Mutations in a nanobody designed against a Meloidogyne incognita ankyrin repeat protein

The target was an ankyrin repeat protein from Meloidogyne incognita, possibly a single domain of it: MDIFMASSIGNYALVEEYILNNNELVNYKNKKGWTPIMYSAQSGNMDVCKLLLDNGANPELTNDVGKNANDLAVYWGHPPFN

The starting nanobody, numbered sequentially along its chain, was: QVQLVESGGGLVQAGGSLRLSCAASGFTFSIYALRWYRQAPGKEREWVAAIKFSSGRTYYADSVKGRFTISRDNAKNTVYLQMNSLKPEDTAVYYCNVIERLGGRRSRQYWGQGTQVTVSA

Modelled complex:
Amino acid sequence: MDIFMASSIGNYALVEEYILNNNELVNYKNKKGWTPIMYSAQSGNMDVCKLLLDNGANPELTNDVGKNANDLAVYWGHPPFN
Amino acid sequence: QVQLVESGGGLVQAGGSLRLSCAASGFTFSIYALRWYRQAPGKEREWVAAIKFSSGRTYYADSVKGRFTISRDNAKNTVYLQMNSLKPEDTAVYYCNVIERLGGRRSRQYWGQGTQVTVSA
């Protein structure tokens, strides 16, 4: 389990713990250029999106196909946020 | 009402030490963690250290490991940041941040006003 999977499944407590242990994870990109907030935005987990934003997530970062967190939220039928 | 009172900043020469304090009061729910952040002019705010209230476990950014120590006075909800071997690169406004756990899947954060630390060569 990593911060990307925890964000994707909406595990708020685990995401919070990952950030507490290492706040640098909040904007870390995996091999496909995805950040944790992109996953929570895609899955519609808005409480995790808020948690990540409150801890320094940058929703304007883009993955390897040029999509940011708001793009992913809207594409999957969720409201945009920020 | 919630209050965060930071103190202990000042001017110090490189190699010196300072001890910052953050007194936290007025919370309705449990404090989950207290963190220190810093922001130098023209730079993004960066995380420095954290302490988890339930366990007392401490965490540090790589840039301060071995030089800074975060600790807690359990009786007062006061947290300290002992800063040793200070470098000019440590110059910043230091902010106290508190995470209140509200229950369920919710937390709330509070920020102090900041205290200036200036490290001269």

All structures and outcomes were computed rather than measured, with each effect assessed at the predicted interface.

The first design was p.Tyr59Phe+p.Arg106Ser. In CDR2, Tyr59 had rested against target Leu20 and Asn21, hydrogen-bonding to the latter, while Arg106 in CDR3 had no lasting contact. With both mutations, predicted binding came out stronger than for the starting nanobody, and this became the running best. Phe59 kept the packing without the hydrogen bond, and Ser106 made no stable contact. Neither could be credited alone.

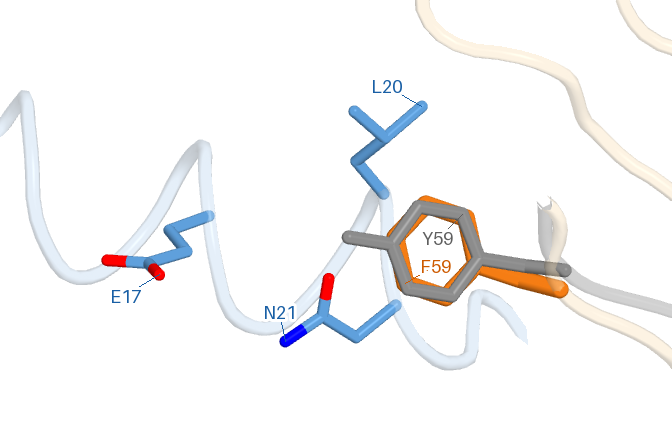
p.Tyr59Phe beside target Glu17, Leu20 and Asn21, with the old side chain gray, the new one orange and the target's residues blue. Here and below, any dashes link polar atoms that lie close in one sampled model; the text counts only contacts that most of the models share.

Next, p.Tyr32Trp+p.Phe59Tyr replaced a CDR1 ring lying against target Glu16 and Leu20 and the CDR2 ring against Leu20 and Asn21. This nanobody was predicted to bind far more loosely than the running best. No reliable binding arrangement emerged. Tryptophan may have been too bulky, but the two mutations could not be separated.

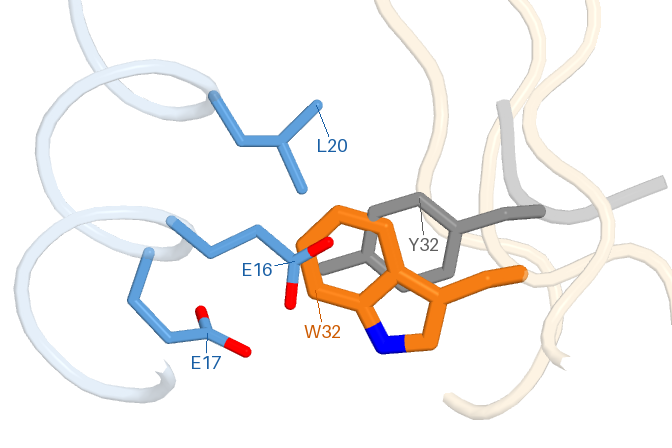
p.Tyr32Trp near target Glu16, Glu17 and Leu20.

The mutation p.Gly104Pro altered a CDR3 residue with no persistent target contact. With proline present, the modelled hold tightened greatly, and the design became the running best. Pro104 only grazed target Tyr12, but binder Arg35 now met Leu20, and binder Ser107 hydrogen-bonded to Glu16 and, through a backbone bond, to Tyr12. Proline restricts backbone rotation and probably steadied the loop in a suitable shape.

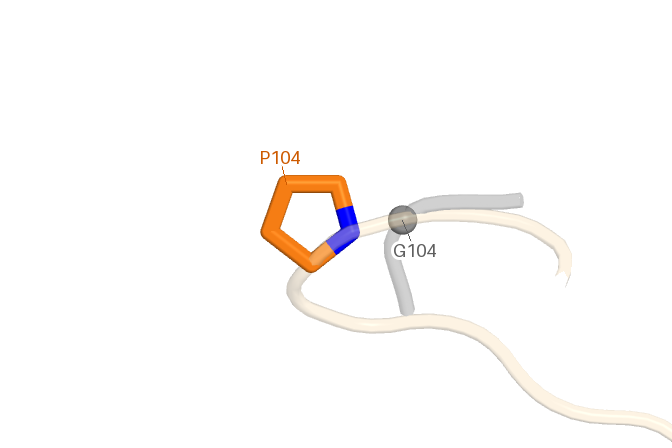
p.Gly104Pro, with no target residue near enough to be drawn.

In p.Tyr32Leu, the replaced tyrosine had lain against target Glu16 and Leu20 and hydrogen-bonded to Glu17. Predicted binding came out far weaker than for the running best, and the nanobody could not be placed reliably. Leucine lacks both the flat ring and the hydroxyl, which may together have suited this partly acidic, partly hydrophobic patch.

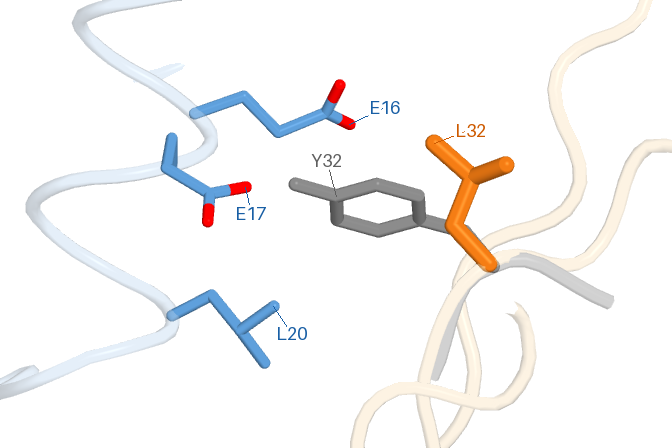
p.Tyr32Leu overlaid on the earlier design's pose, near target Glu16, Glu17 and Leu20.

The design p.Phe59Leu removed the ring covering target Leu20 and Asn21. It was predicted to bind much more loosely, with no dependable docking geometry. Hydrophobicity alone appeared insufficient, perhaps because leucine offers less flat surface.

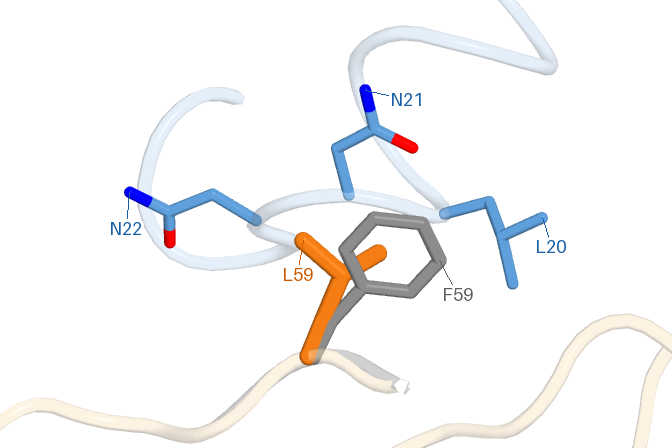
p.Phe59Leu overlaid on the earlier design's pose, near target Leu20, Asn21 and Asn22.

The mutation p.Gln109Asn shortened a CDR3 side chain that hydrogen-bonded to target Asn55 and the backbone of Asp54. With asparagine present, the predicted hold stayed about the same, and the running best was retained. Asn109 only brushed those residues, while binder Arg35 lost Leu20 and binder Ser107 lost its bond to Tyr12. These contacts apparently contributed little.

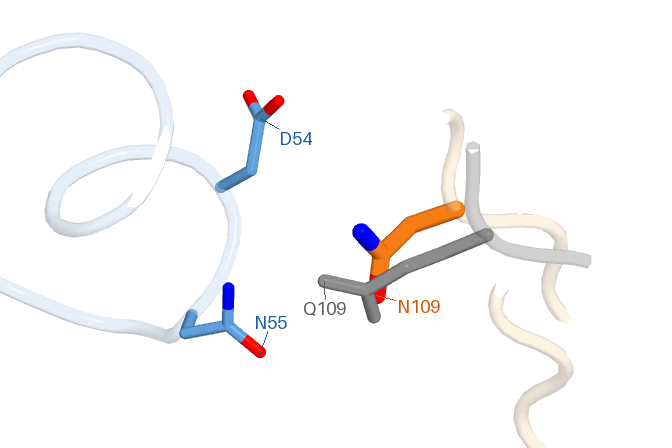
p.Gln109Asn beside target Asp54 and Asn55.

The pair p.Tyr32Gly+p.Arg105Ser changed the tyrosine at target Glu16, Glu17 and Leu20 along with a CDR3 arginine. Arg105 had formed a salt bridge with target Asp47, lain against Tyr12 and hydrogen-bonded to the Gly10 backbone. Computed binding came out far weaker, and no credible complex was obtained. Losing either large side chain might have been enough.

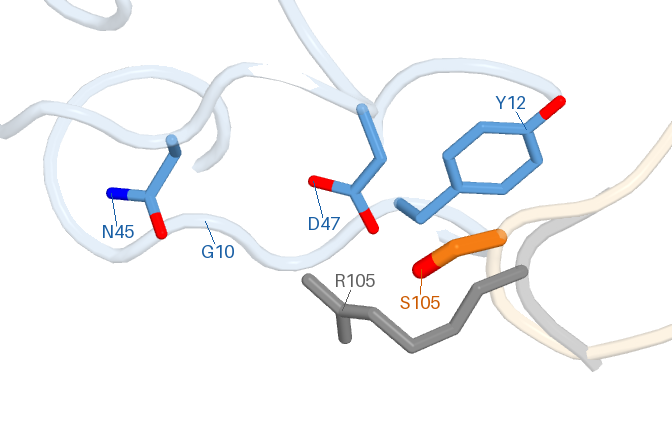
p.Arg105Ser overlaid on the earlier design's pose, near target Gly10, Tyr12, Asn45 and Asp47.

In p.Ala33Lys, the original CDR1 methyl group had sat against target Leu20. The mutant was predicted to bind far more loosely, and its position was uncertain. Despite the nearby glutamates, a long, charged side chain probably could not fit this close hydrophobic contact.

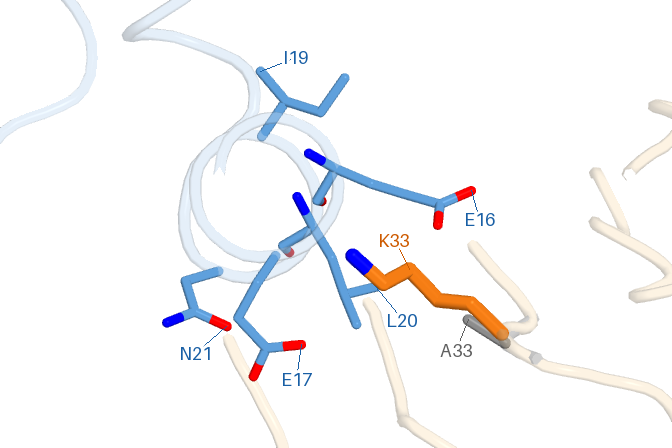
p.Ala33Lys overlaid on the earlier design's pose, near target Glu16, Glu17, Ile19, Leu20 and Asn21.

The mutation p.Arg101Pro replaced the CDR3 arginine that formed a salt bridge with target Glu16. With proline there, the modelled hold loosened sharply, leaving no well-defined complex. The missing charge was a likely cause, although proline might also have distorted the loop.

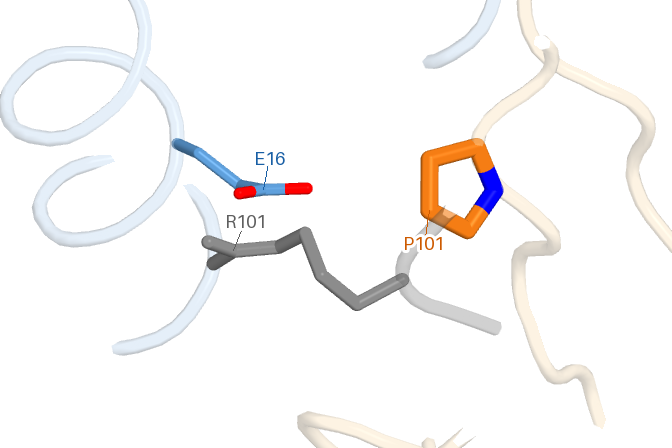
p.Arg101Pro overlaid on the earlier design's pose, near target Glu16.

The design p.Arg101Tyr exchanged the same partner of target Glu16 for an aromatic residue. Predicted binding came out far weaker, again without a trustworthy placement. Tyrosine is large and can donate a hydrogen bond but is neutral, so both results suggested a need for positive charge.

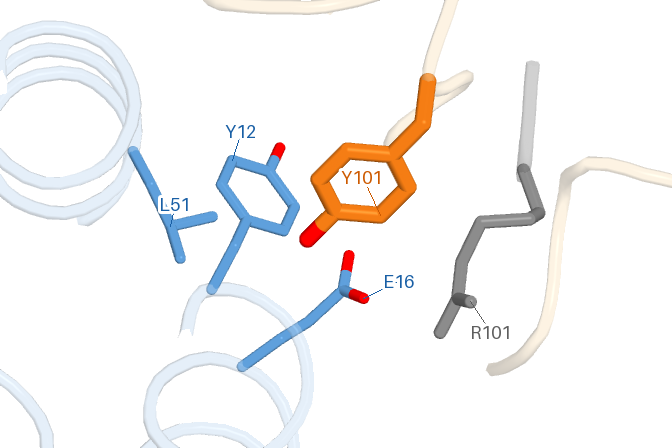
p.Arg101Tyr overlaid on the earlier design's pose, near target Tyr12, Glu16 and Leu51.

In p.Lys52Trp, the CDR2 lysine had formed a salt bridge with target Glu17 and leaned on Leu20. This nanobody was predicted to bind much more loosely. It shifted on the target, with Trp52 against Glu17 and Leu20 and hydrogen-bonded to Asn21. Binder Tyr32 lost its bond to Glu17, Phe59 its contact with Leu20, and Ser107 its bond to Tyr12. The bulky ring seemingly displaced its neighbours while giving up the charge pair.

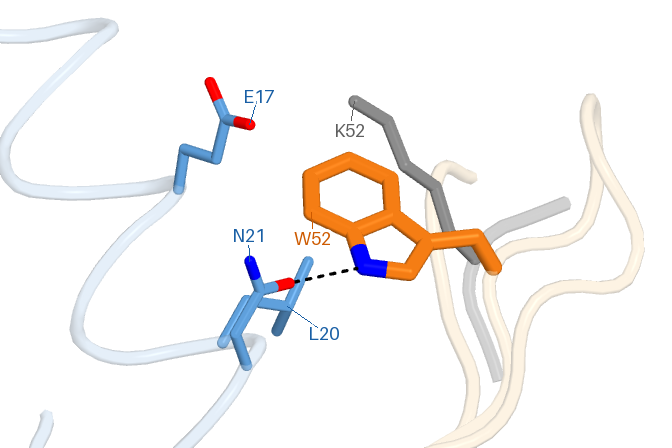
p.Lys52Trp beside target Glu17, Leu20 and Asn21.

The mutation p.Arg105Gly removed the side chain spanning target Gly10, Tyr12 and Asp47. With glycine present, the predicted hold loosened greatly, and no binding mode was convincing. This single change suggested that Arg105 anchored CDR3, though added flexibility may also have mattered.

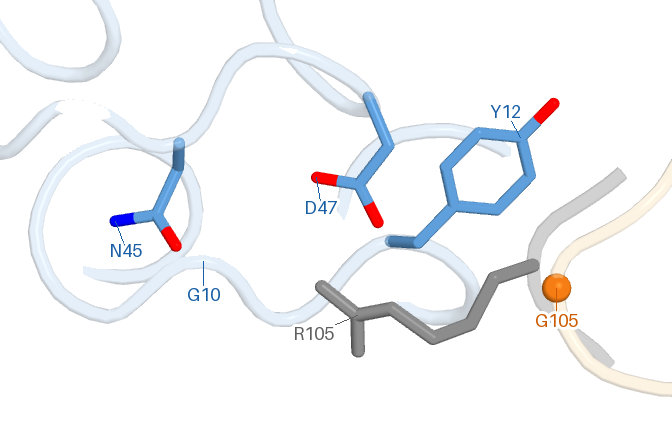
p.Arg105Gly near target Gly10, Tyr12, Asn45 and Asp47.

The reversion p.Phe59Tyr added a hydroxyl to the ring against target Leu20 and Asn21. Computed binding came out far weaker, with no reliable orientation. This favored phenylalanine in the current background, but the contacts did not explain so large a loss, since tyrosine had fitted in the starting nanobody.

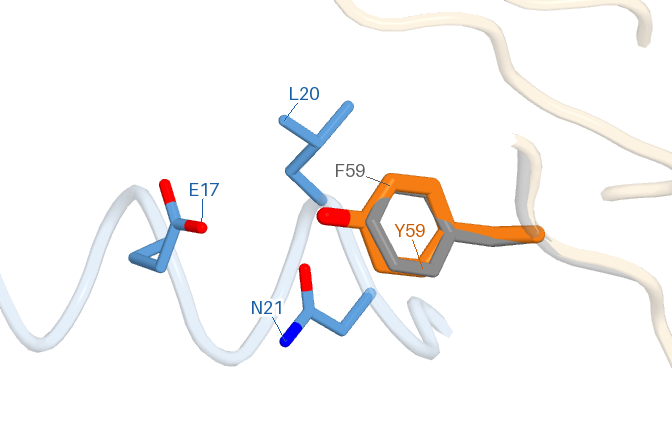
p.Phe59Tyr overlaid on the earlier design's pose, near target Glu17, Leu20 and Asn21.

The design p.Arg57Tyr replaced a CDR2 arginine that only skimmed target Glu17. It was predicted to bind more tightly and became the running best. Tyr57 had no lasting target contact, and binder Ser107 lost its bonds to Tyr12 and Glu16, so the contacts did not account for the gain.

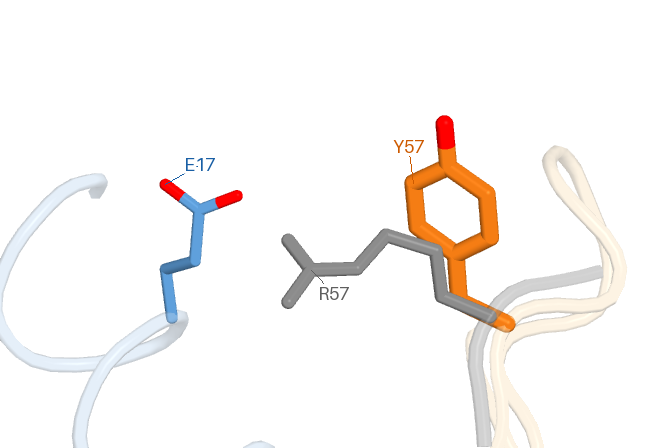
p.Arg57Tyr near target Glu17.

The pair p.Arg105Gln+p.Ser106Gly changed the arginine at target Gly10, Tyr12 and Asp47 and a serine that grazed Tyr12. With both present, the modelled hold loosened sharply, and the complex was poorly defined. Glutamine cannot form a salt bridge, and glycine may have slackened the loop.

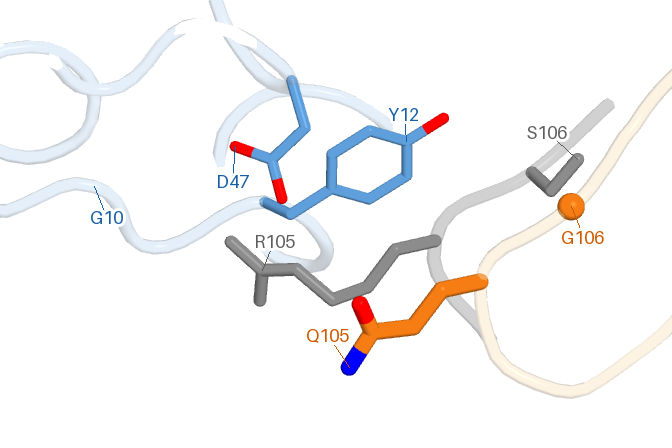
p.Arg105Gln+p.Ser106Gly overlaid on the earlier design's pose, near target Gly10, Tyr12 and Asp47.

In p.Ser106Asp, the serine had made only marginal contact with target Tyr12. Predicted binding came out weaker than for the running best. Asp106 brushed Tyr12 in turn, so the contacts gave no explanation, although negative charge may have been unwelcome near an acidic surface.

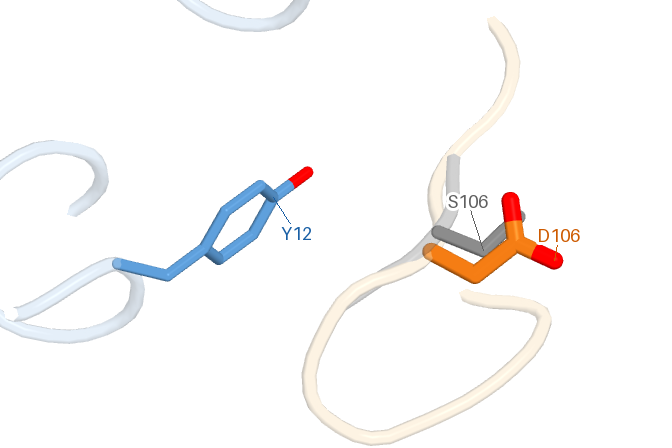
p.Ser106Asp beside target Tyr12.

The design p.Lys52Ser+p.Arg105Lys altered the lysine at target Glu17 and Leu20 and the arginine at Gly10, Tyr12 and Asp47. It was predicted to bind far more loosely and could not be positioned with confidence. Serine lacked the reach and charge for Glu17, while lysine kept a charge without arginine's flat guanidinium group. Either could have been responsible.

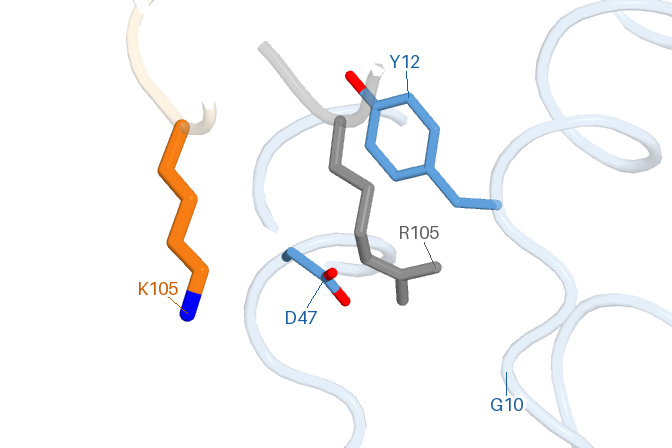
p.Arg105Lys overlaid on the earlier design's pose, near target Gly10, Tyr12 and Asp47.

The pair p.Arg105Gly+p.Ser106Arg moved the arginine from its place at target Gly10, Tyr12 and Asp47 to that of the serine skimming Tyr12. With this arrangement, the predicted hold loosened greatly, and no dependable complex emerged. An adjacent arginine did not rescue p.Arg105Gly, presumably because placement mattered as well as charge.

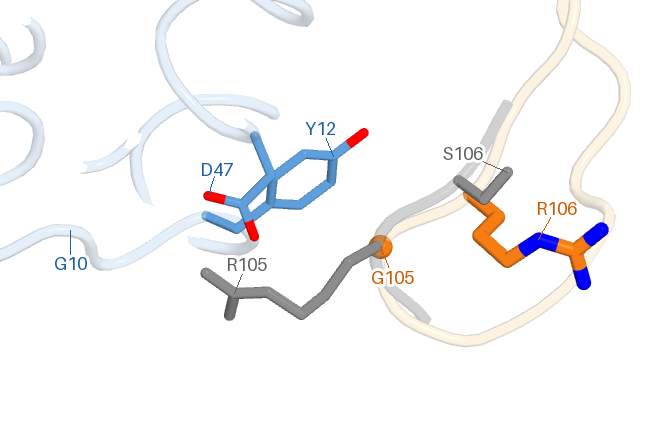
p.Arg105Gly+p.Ser106Arg overlaid on the earlier design's pose, near target Gly10, Tyr12 and Asp47.

The best design overall carried p.Arg57Tyr+p.Tyr59Phe+p.Gly104Pro+p.Arg106Ser. It had a confidently modelled interface and was predicted to bind far more strongly than the starting nanobody: QVQLVESGGGLVQAGGSLRLSCAASGFTFSIYALRWYRQAPGKEREWVAAIKFSSGYTFYADSVKGRFTISRDNAKNTVYLQMNSLKPEDTAVYYCNVIERLGPRSSRQYWGQGTQVTVSA

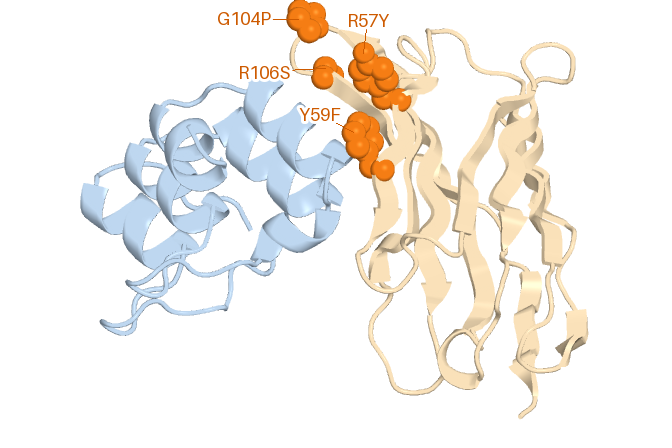
The final complex, with the target pale blue, the binder pale orange and side chains differing from the start as orange spheres.

The predictions favored a binder that met the target's acidic residues with well-placed positive charges: Lys52 at Glu17, Arg101 at Glu16, and Arg105 at Asp47, where it also engaged Tyr12 and Gly10. Around target Leu20, they favored the rings of binder Tyr32 and Phe59 and a small residue at position 33. Proline at binder position 104 and tyrosine at 57 helped with little or no direct contact, while position 109 tolerated a shorter amide. Binder Arg35, Tyr37 and Trp47 met target Asn23 but were not varied, nor was binder Asp62, which lay near the like charge of target Glu24. The changes to avoid, on these predictions, were removing or relocating the three salt-bridging charges, adding bulk beside Leu20, exchanging either ring for leucine, restoring the hydroxyl at position 59 and placing aspartate at 106.